The starting design is an antibody Fv that sits against a GreA/GreB family elongation factor from Ramlibacter, using loops from both its heavy chain (HC) and light chain (LC).

Target: MDAVNLGERTLTELDFGRLSQLREVQTSFQFSTLLDRADVVEPLLAPCDVVTMYAQVDLEDVATGRRHRFVLCYPGQTEPREGYISVLSPVGMALIGLRVGAVAQWHSPSGQPCKARVMAVSRIAQFSA

Starting design: VH: QVHLVQSGAEVKKPGASVKVSCKASGYDITGRLLHWVRQAPGQRLEWMGWIFAKAGKTRYSQKFQDRVTITRDTSASTAYMELSSLRSEDTAVYYCALFLHRRSEPIGSIWGQGTMVTVSS VL: DIVMTQSPDSLAVSLGERATINCKSSQNLFNSSNGRNGLAWYQQKPGQPPKLLFYWASTRASGVPDRFSGSGSGTDFTLTISSLQAEDVAVYYCHQYYSKSRTFGGGTKVEIK

Here is the predicted structure of the unmutated complex.
């Protein structure tokens, strides 16, 4: 069984700070390892193509070519009909801190391995500062 | 108004350690990267590492990683840089800094006043 | 580590004249993901900590006079003082924050001729 890609992610100071607080109340080996290995950057230095909290992410399934669109949010903010997924979900943890062109990997609820390429990242106006 | 105030100058013998403090006032810096940089007399600035105090996460430059430890006391709004196994070439001014600080609209940097560490027999 | 090389090491310029400082990096600092260069300029006057002048190579920090300008991309960057003033006597450093291990240039000392 392959672990989720726990390679170094790029998180803003704000996202890292909030996710670190989230780890104190909701944690897993994968989430803790993700945060421990993450690079942290000043907000002005964050690449525009990095998957941040509240980013809209366009994905393409590597095997099927099927397209998906998600928005990463904190637990309690999910809206499945609108594609709002928790950062703590398998997909959310696979996406946070990745860049356009990277491949996210996770396991489906049935245990099937999934791979999707990050095709685009954008910000949602209602969460823009 | 944000200020970074560092501990006073130190004189050390080779082989000793030094611990420099950096106290923040006027701003909660625990959600920011606080950098440590040194400058030997007449030499270039050298980045040593950073701490994200809220989580205690650090990153060190490869040159210093075996000898530097950066810590914090969030209740005192203070960060510390400790350099061990001192040599004469460690004689320098040591700074703490917020590199790309955004307090309001103007973007700038905030540096402590510097701490002179002298290593001599 | 990314090596930052500045030229000249020192520069003497008459008041009111142009001063030009060059910085070259051993690696490309341009991030195609955000269209920005991970390069900053600092000014350091004797006995003082450094002061930020520019970030992203050409974006002016607060309180920096209009006579200063930053330019360049990739591996070659320039700081220009269009009309040198007495208060501009300082050492100027370029600084890369493109990589996780940030490094500074060797400095350029600017003096009045």
């Amino acid at each position: 069984m392959d672990a989720v890609n726990l390679g170094e992610r790029t998180l803003t100071e704000l996202d890292f700070g909030r996710l670190s607080q989230l780890r104190e109340v909701q944690t897993s080996f994968q989430f803790s390892t993700l945060l421990d290995r993450a690079d942290v950057v000043e907000p002005l230095l964050a690449p525009c193509d990095v998957v941040t909290m509240y980013a809209q992410v366009d994905l393409e399934d590597v095997a099927t070519g099927r397209r998906h669109r998600f928005v990463l949010c904190y637990p309690g903010q999910t809206e499945p009909r609108e594609g709002y997924i928790s950062v703590l979900s398998p997909v959310g943890m696979a996406l946070i801190g990745l860049r356009v062109g990277a491949v996210a990997q996770w396991h489906s609820p049935s245990g099937q391995p999934c791979k999707a390429r990050v095709m685009a990242v954008s910000r949602i106006a209602q969460f823009s500062a | 108004q944000v200020h970074l105030v560092q501990s006073g100058a130190e004189v050390k013998k080779p082989g000793a350690s030094v611990k420099v403090s950096c106290k923040a006032s006027g701003y909660d810096i625990t959600g920011r990267l606080l950098h440590w940089v040194r400058q030997a007399p007449g030499q270039r600035l050298e980045w040593m590492g950073w701490i994200f105090a809220k989580a205690g996460k650090t990153r060190y430059s490869q040159k210093f990683q075996d000898r530097v430890t950066i810590t914090r006391d969030t209740s005192a709004s203070t960060a510390y840089m400790e350099l061990s196994s001192l040599r004469s070439e460690d004689t320098a001014v040591y700074y703490c800094a917020l590199f790309l600080h955004r307090r309001s609209e103007p973007i700038g940097s905030i540096w402590g006043q510097g701490t002179m560490v002298t290593v001599s027999s | 580590d990314i090596v930052m090389t500045q030229s000249p090491d020192s520069l003497a310029v008459s008041l009111g004249e142009r001063a030009t400082i060059n910085c070259k990096s051993s690696q490309n600092l341009f991030n195609s993901s955000n269209g920005r260069n991970g390069l900053a300029w600092y000014q350091q006057k004797p006995g003082q900590p450094p002061k930020l002048l520019f970030y992203w190579a050409s974006t002016r920090a607060s309180g920096v006079p209009d006579r200063f300008s930053g330019s360049g991309s990739g591996t070659d960057f320039t700081l220009t003082i269009s009309s040198l003033q007495a208060e501009d006597v300082a050492v100027y450093y370029c600084h890369q924050y493109y990589s996780k291990s940030r490094t500074f240039g060797g400095g350029t000392k600017v003096e009045i001729k």

All structures and binding effects described here are computed, not measured in a laboratory. Numbering is sequential along each chain, and residues without an HC or LC label belong to the target.

The site is largely acidic. HC R32 forms a salt bridge with E13, HC R59 with E8 and D39, LC K100 with E8, and LC R102 with E42. Among these charges, HC L33 lies against V40 and V41, and HC F52 covers the helix bearing F16. HC I107, LC W56 and LC Y97 gather around L44 and L45, while CDR-L1 meets the loop from P47 to D49. Each trial modifies the incumbent, the best design so far.

## Trial 1: CDR-H1 and H2

HC R32→S / HC L33→V / HC A55→N is predicted to be very harmful. The variant cannot be placed reliably, so its contacts are unknown. Serine cannot keep the salt bridge to E13, valine has less reach toward V40 and V41, and asparagine brings polarity beside F16. Any of these could contribute.

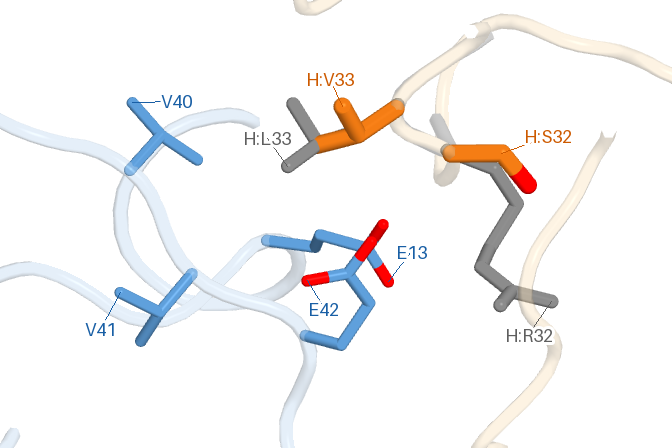
HC L33→V / HC R32→S overlaid on the earlier pose, with old side chains gray, new ones orange, and target E13, V40, V41 and E42 blue. Here and below, any dashes link polar atoms that lie close in one sampled model; a bond that most other predictions lack is treated as absent in the text.

## Trial 2: CDR-H1, H2 and L3

The prediction for HC L33→G / HC R59→L / LC Y97→H is harmful. Glycine keeps the backbone hydrogen bond to E13 but has no side chain to pack with, and HC L59 gives up the salt bridges to E8 and D39. LC H97 still meets L45, so the HC losses seem the likelier cause.

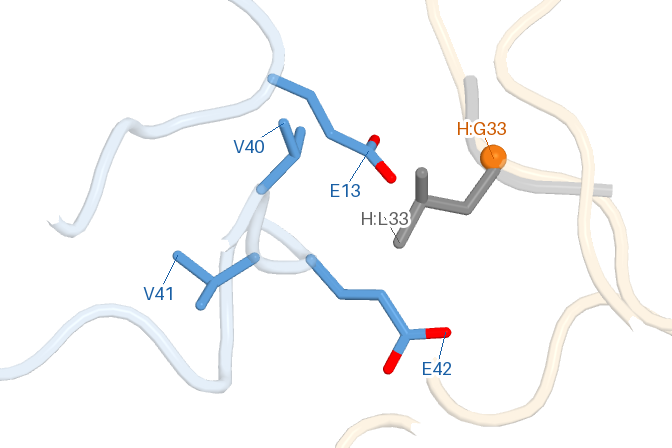
HC L33→G beside target E13, V40, V41 and E42.

## Trial 3: CDR-H1 and L1

HC H35→L / LC S33→N is expected to do severe harm, and no dependable pose emerges. Leucine cannot replace histidine's hydrogen bond to E42, and asparagine may fit less well where serine bonds to D49.

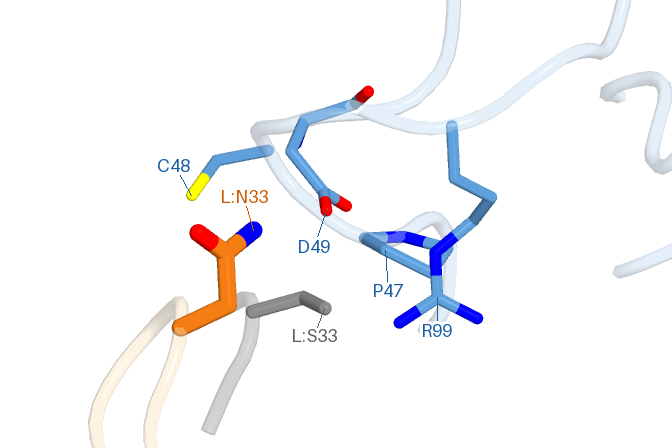
LC S33→N overlaid on the earlier pose, near target P47, C48, D49 and R99.

## Trial 4: CDR-H1 and L3

Combining HC L33→F / LC K100→H / LC R102→N is predicted to be very harmful. The new arrangement is uncertain, but the LC substitutions remove the positive partners of E8 and E42, and phenylalanine may crowd V40 and V41.

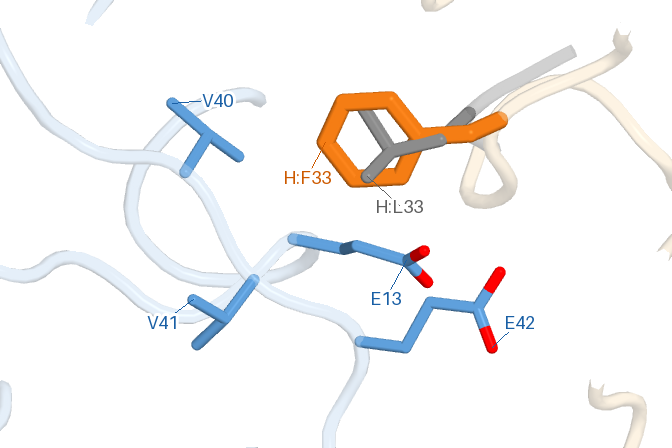
HC L33→F with target E13, V40, V41 and E42.

## Trial 5: CDR-L1

LC N31→D / LC R36→K is predicted to be helpful, and both substitutions enter the incumbent. Aspartate turns a hydrogen bond with R99 into a salt bridge and also rests against P47. Neither side chain at LC 36 makes lasting contact, so the new charge pair is the more plausible explanation, though it is not tested alone.

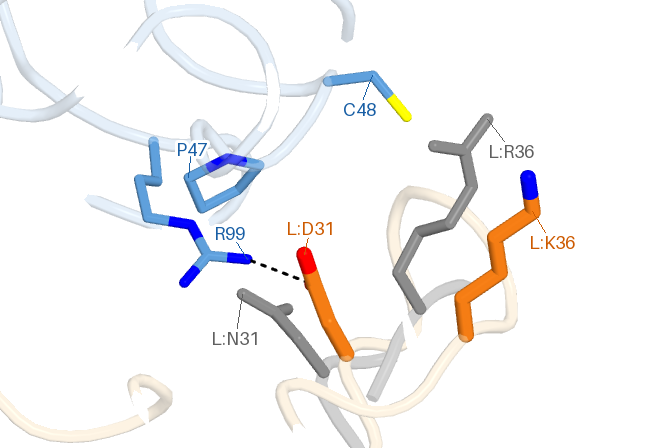
LC N31→D / LC R36→K with target P47, C48 and R99.

## Trial 6: CDR-H3

HC F99→R / HC L100→Y is modelled as harmful. Where phenylalanine only grazes E42, arginine lies against E42 and P43 and pairs with E13. Neither residue at HC 100 holds a steady contact. Elsewhere, LC D31 leaves P47 and LC W56 loses its hydrogen bond to the L44 backbone, which may outweigh the gains.

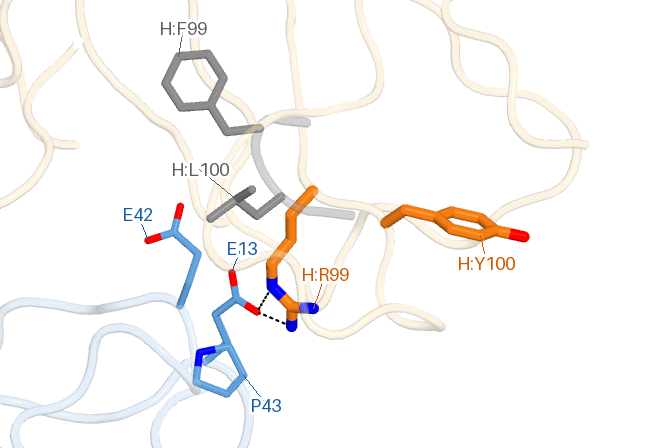
HC F99→R / HC L100→Y near target E13, E42 and P43, with the old binder overlaid on the new pose.

## Trial 7: CDR-H2, H3 and L2

Great harm is predicted from HC F52→K / HC I107→F / LC W56→A. With no trustworthy pose, only the old contacts offer clues: the aromatic rings covering F16 and L45 both disappear, while the side chain against L44 grows bulkier.

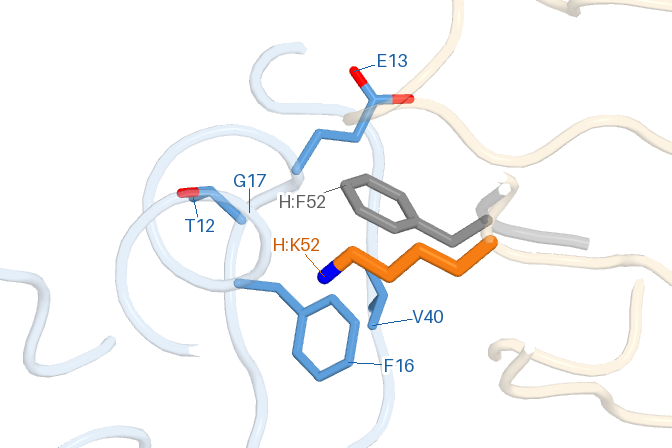
HC F52→K overlaid on the earlier pose, with target T12, E13, F16, G17 and V40.

## Trial 8: CDR-H2, H3 and L1

HC K54→Q / HC L100→R / LC S33→I is predicted to be harmful. Glutamine turns a glancing contact with G17 into a hydrogen bond to its backbone, while arginine finds no steady partner. Isoleucine reaches V100 but forfeits serine's bond to the C48 backbone. That loss, along with the broken salt bridge between LC R102 and E42, may explain the result.

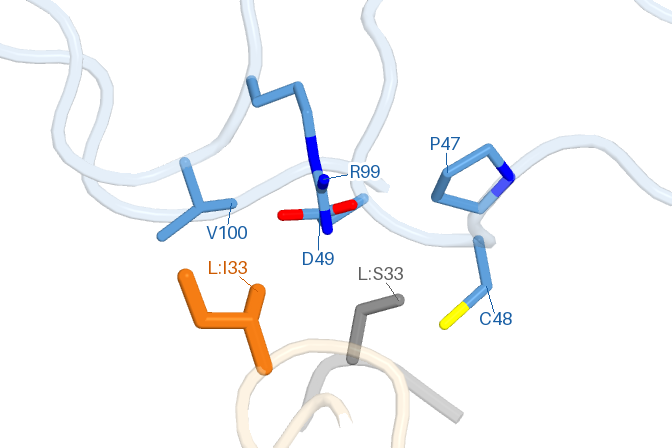
LC S33→I beside target P47, C48, D49, R99 and V100.

## Trial 9: CDR-H1

The pair HC G31→Y / HC L33→H is computed to be very harmful, leaving the binding geometry unresolved. Tyrosine adds a large ring where glycine just brushes E13, and polar histidine may suit V40 and V41 less well than leucine does.

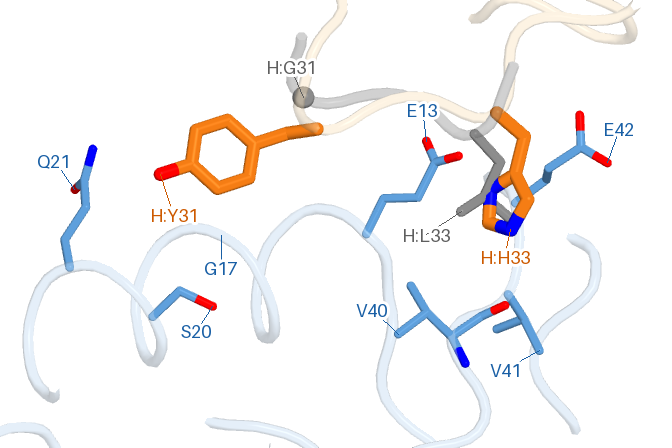
HC G31→Y / HC L33→H with target E13, G17, S20, Q21 and V40 to E42.

## Trial 10: CDR-H1 and H3

For HC L33→N / HC L100→F, the expected effect is harmful. Phenylalanine gains packing against L44 and L45, but asparagine trades leucine's nonpolar contact with V40 and V41 for a hydrogen bond to the V40 backbone. This may be a poor exchange, and LC W56 also loses its bond to L44.

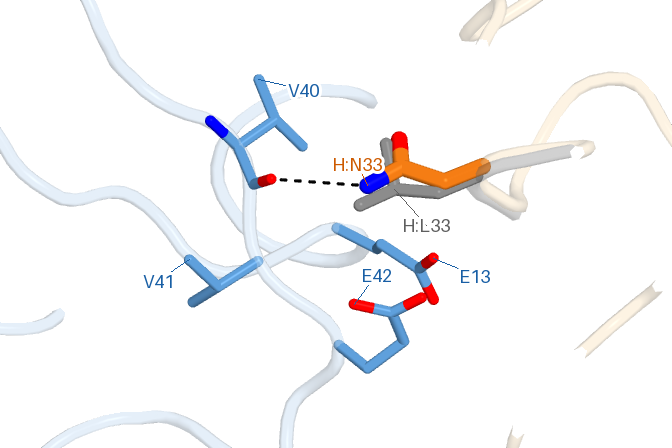
HC L33→N beside target E13, V40, V41 and E42.

## Trial 11: CDR-H2, H3 and L1

HC F52→W / HC R102→L / LC S33→H is predicted to be strongly harmful, and the Fv finds no convincing placement. Larger side chains may not fit where phenylalanine meets F16 and G17 or where serine meets C48 and D49. The replaced arginine only skims P43, so its role is unclear.

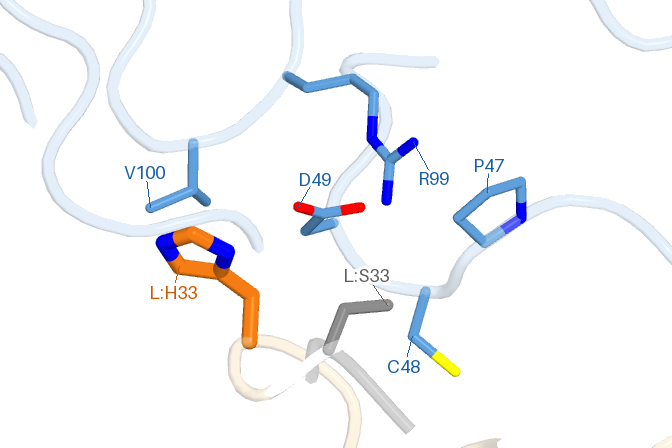
LC S33→H near target P47, C48, D49, R99 and V100.

## Trial 12: CDR-H3

On its own, HC L100→I is predicted to be helpful, and it joins the incumbent. The outgoing leucine has no steady contact, whereas isoleucine nestles against E42, L44 and L45. The two are equal in size, so branching nearer the backbone probably positions the nonpolar surface better. LC S33 also gains a hydrogen bond to D49.

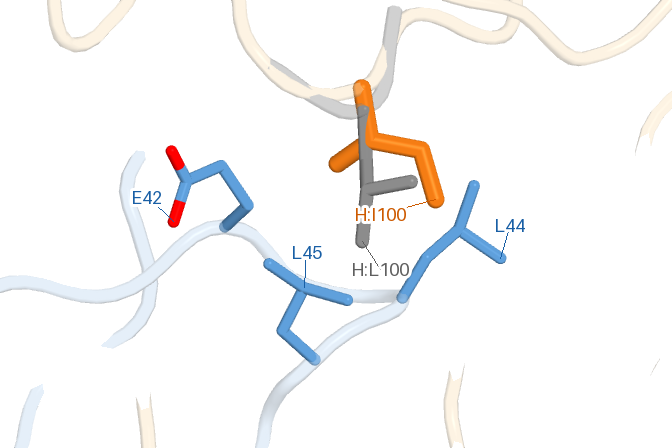
HC L100→I with target E42, L44 and L45.

## Trial 13: CDR-H1 and H3

HC L33→F / HC F99→W is expected to be very harmful. Both substitutions enlarge side chains next to E42, which suggests crowding, although there is no reliable pose to confirm it.

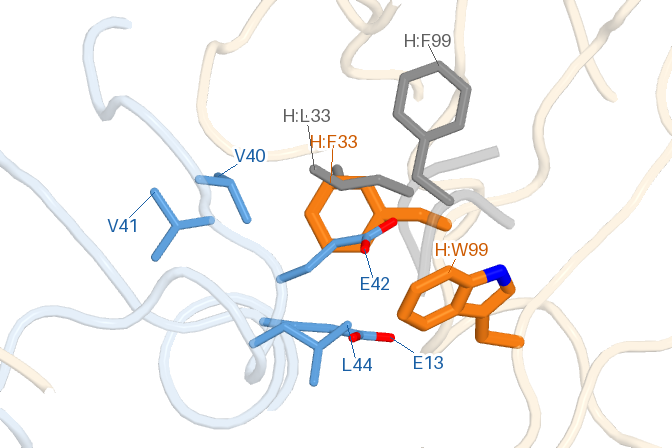
HC L33→F / HC F99→W near target E13, V40, V41, E42 and L44.

## Trial 14: CDR-H3

The single substitution HC S109→A is predicted to be harmful. Neither residue steadily touches the target, so the contacts do not explain this. The serine hydroxyl might support the loop's shape.

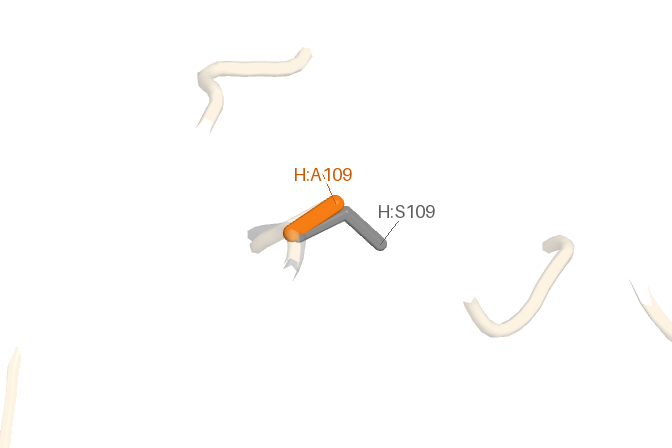
HC S109→A, with no target residue close enough to draw.

## Trial 15: CDR-H2 and L2

Modelling finds HC W50→I / HC K57→M / LC W56→V highly harmful and yields no credible complex. Methionine cannot reproduce lysine's hydrogen bonds to the backbone of L35, D36 and A38. Replacing the tryptophans removes broad surfaces from V40, L45 and A46, along with the hydrogen bond donor to L44.

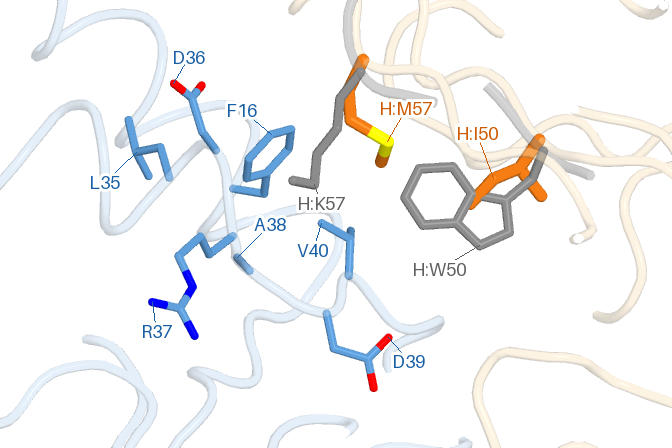
HC K57→M / HC W50→I with target F16 and L35 to V40.

## Trial 16: CDR-L1

LC S33→G / LC N34→K is predicted to be very harmful. Lysine keeps asparagine's contact with C48 and adds P47, but glycine loses serine's hydrogen bonds to C48 and D49. Those losses, perhaps with a floppier loop, are a plausible cause. HC I100 also slips from E42, and HC R102 from L44.

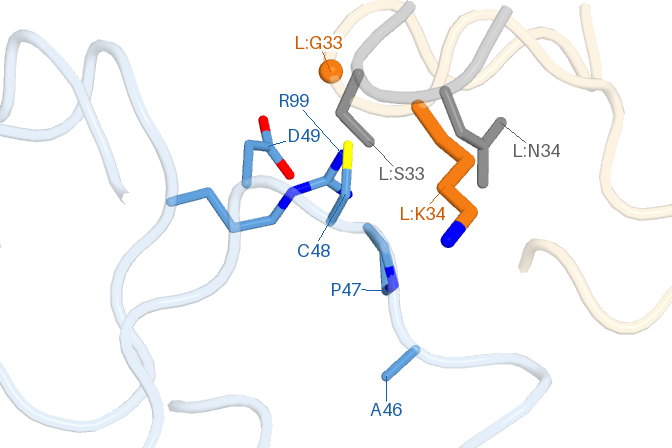
LC S33→G / LC N34→K beside target A46 to D49 and R99.

## Trial 17: CDR-H2, H3 and L1

HC K54→E / HC P106→T / LC N34→R is predicted to be helpful and becomes the incumbent. Glutamate hydrogen-bonds to Q21, which lysine only brushes. Arginine stays against C48 and extends to bond with the backbone of P43 and A46, a job suited to its long, donor-rich side chain. HC 106 has no lasting contact before or after. The individual contributions cannot be separated.

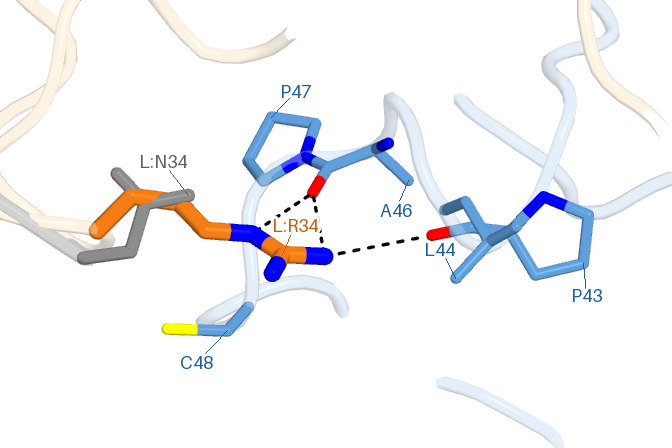
LC N34→R with target P43, L44, A46, P47 and C48.

## The resulting interface

The best design carries HC K54→E / HC L100→I / HC P106→T and LC N31→D / LC N34→R / LC R36→K. It is predicted to be far better than the start, with a confidently modelled interface.

Final design: VH: QVHLVQSGAEVKKPGASVKVSCKASGYDITGRLLHWVRQAPGQRLEWMGWIFAEAGKTRYSQKFQDRVTITRDTSASTAYMELSSLRSEDTAVYYCALFIHRRSETIGSIWGQGTMVTVSS VL: DIVMTQSPDSLAVSLGERATINCKSSQNLFDSSRGKNGLAWYQQKPGQPPKLLFYWASTRASGVPDRFSGSGSGTDFTLTISSLQAEDVAVYYCHQYYSKSRTFGGGTKVEIK

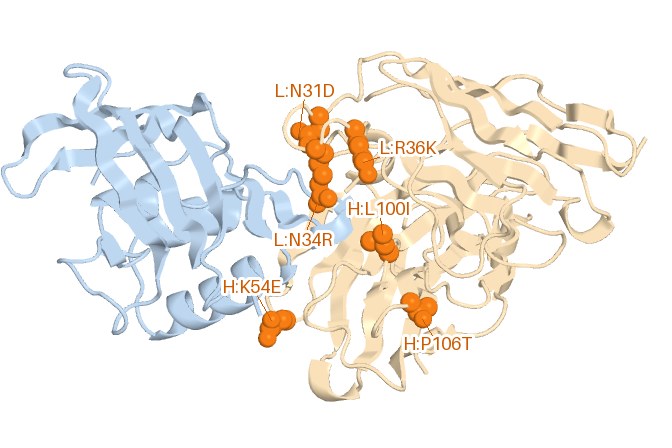
The whole final complex, with the target pale blue, the binder pale orange and side chains that differ from the start as orange spheres.

The predictions favor positive side chains at HC 32, HC 59, LC 100 and LC 102 for the target's acids, with HC H35 also bonding to E42. Opposite R99 they favor aspartate at LC 31, despite nearby D49. The nonpolar patches call for well-fitted shapes: leucine at HC 33, isoleucine at HC 100, and the existing aromatics at HC 50, HC 52 and LC 56. Exposed target backbone suits donors such as HC K57, LC S33 and LC R34, while Q21 pairs with HC E54.

The changes to avoid are stripping salt bridges or aromatic rings, replacing HC L33 or LC S33, and removing the hydroxyl at HC 109. Most of this advice rests on grouped substitutions, since only the predicted benefit of HC L100→I and the predicted harm of HC S109→A are seen in isolation.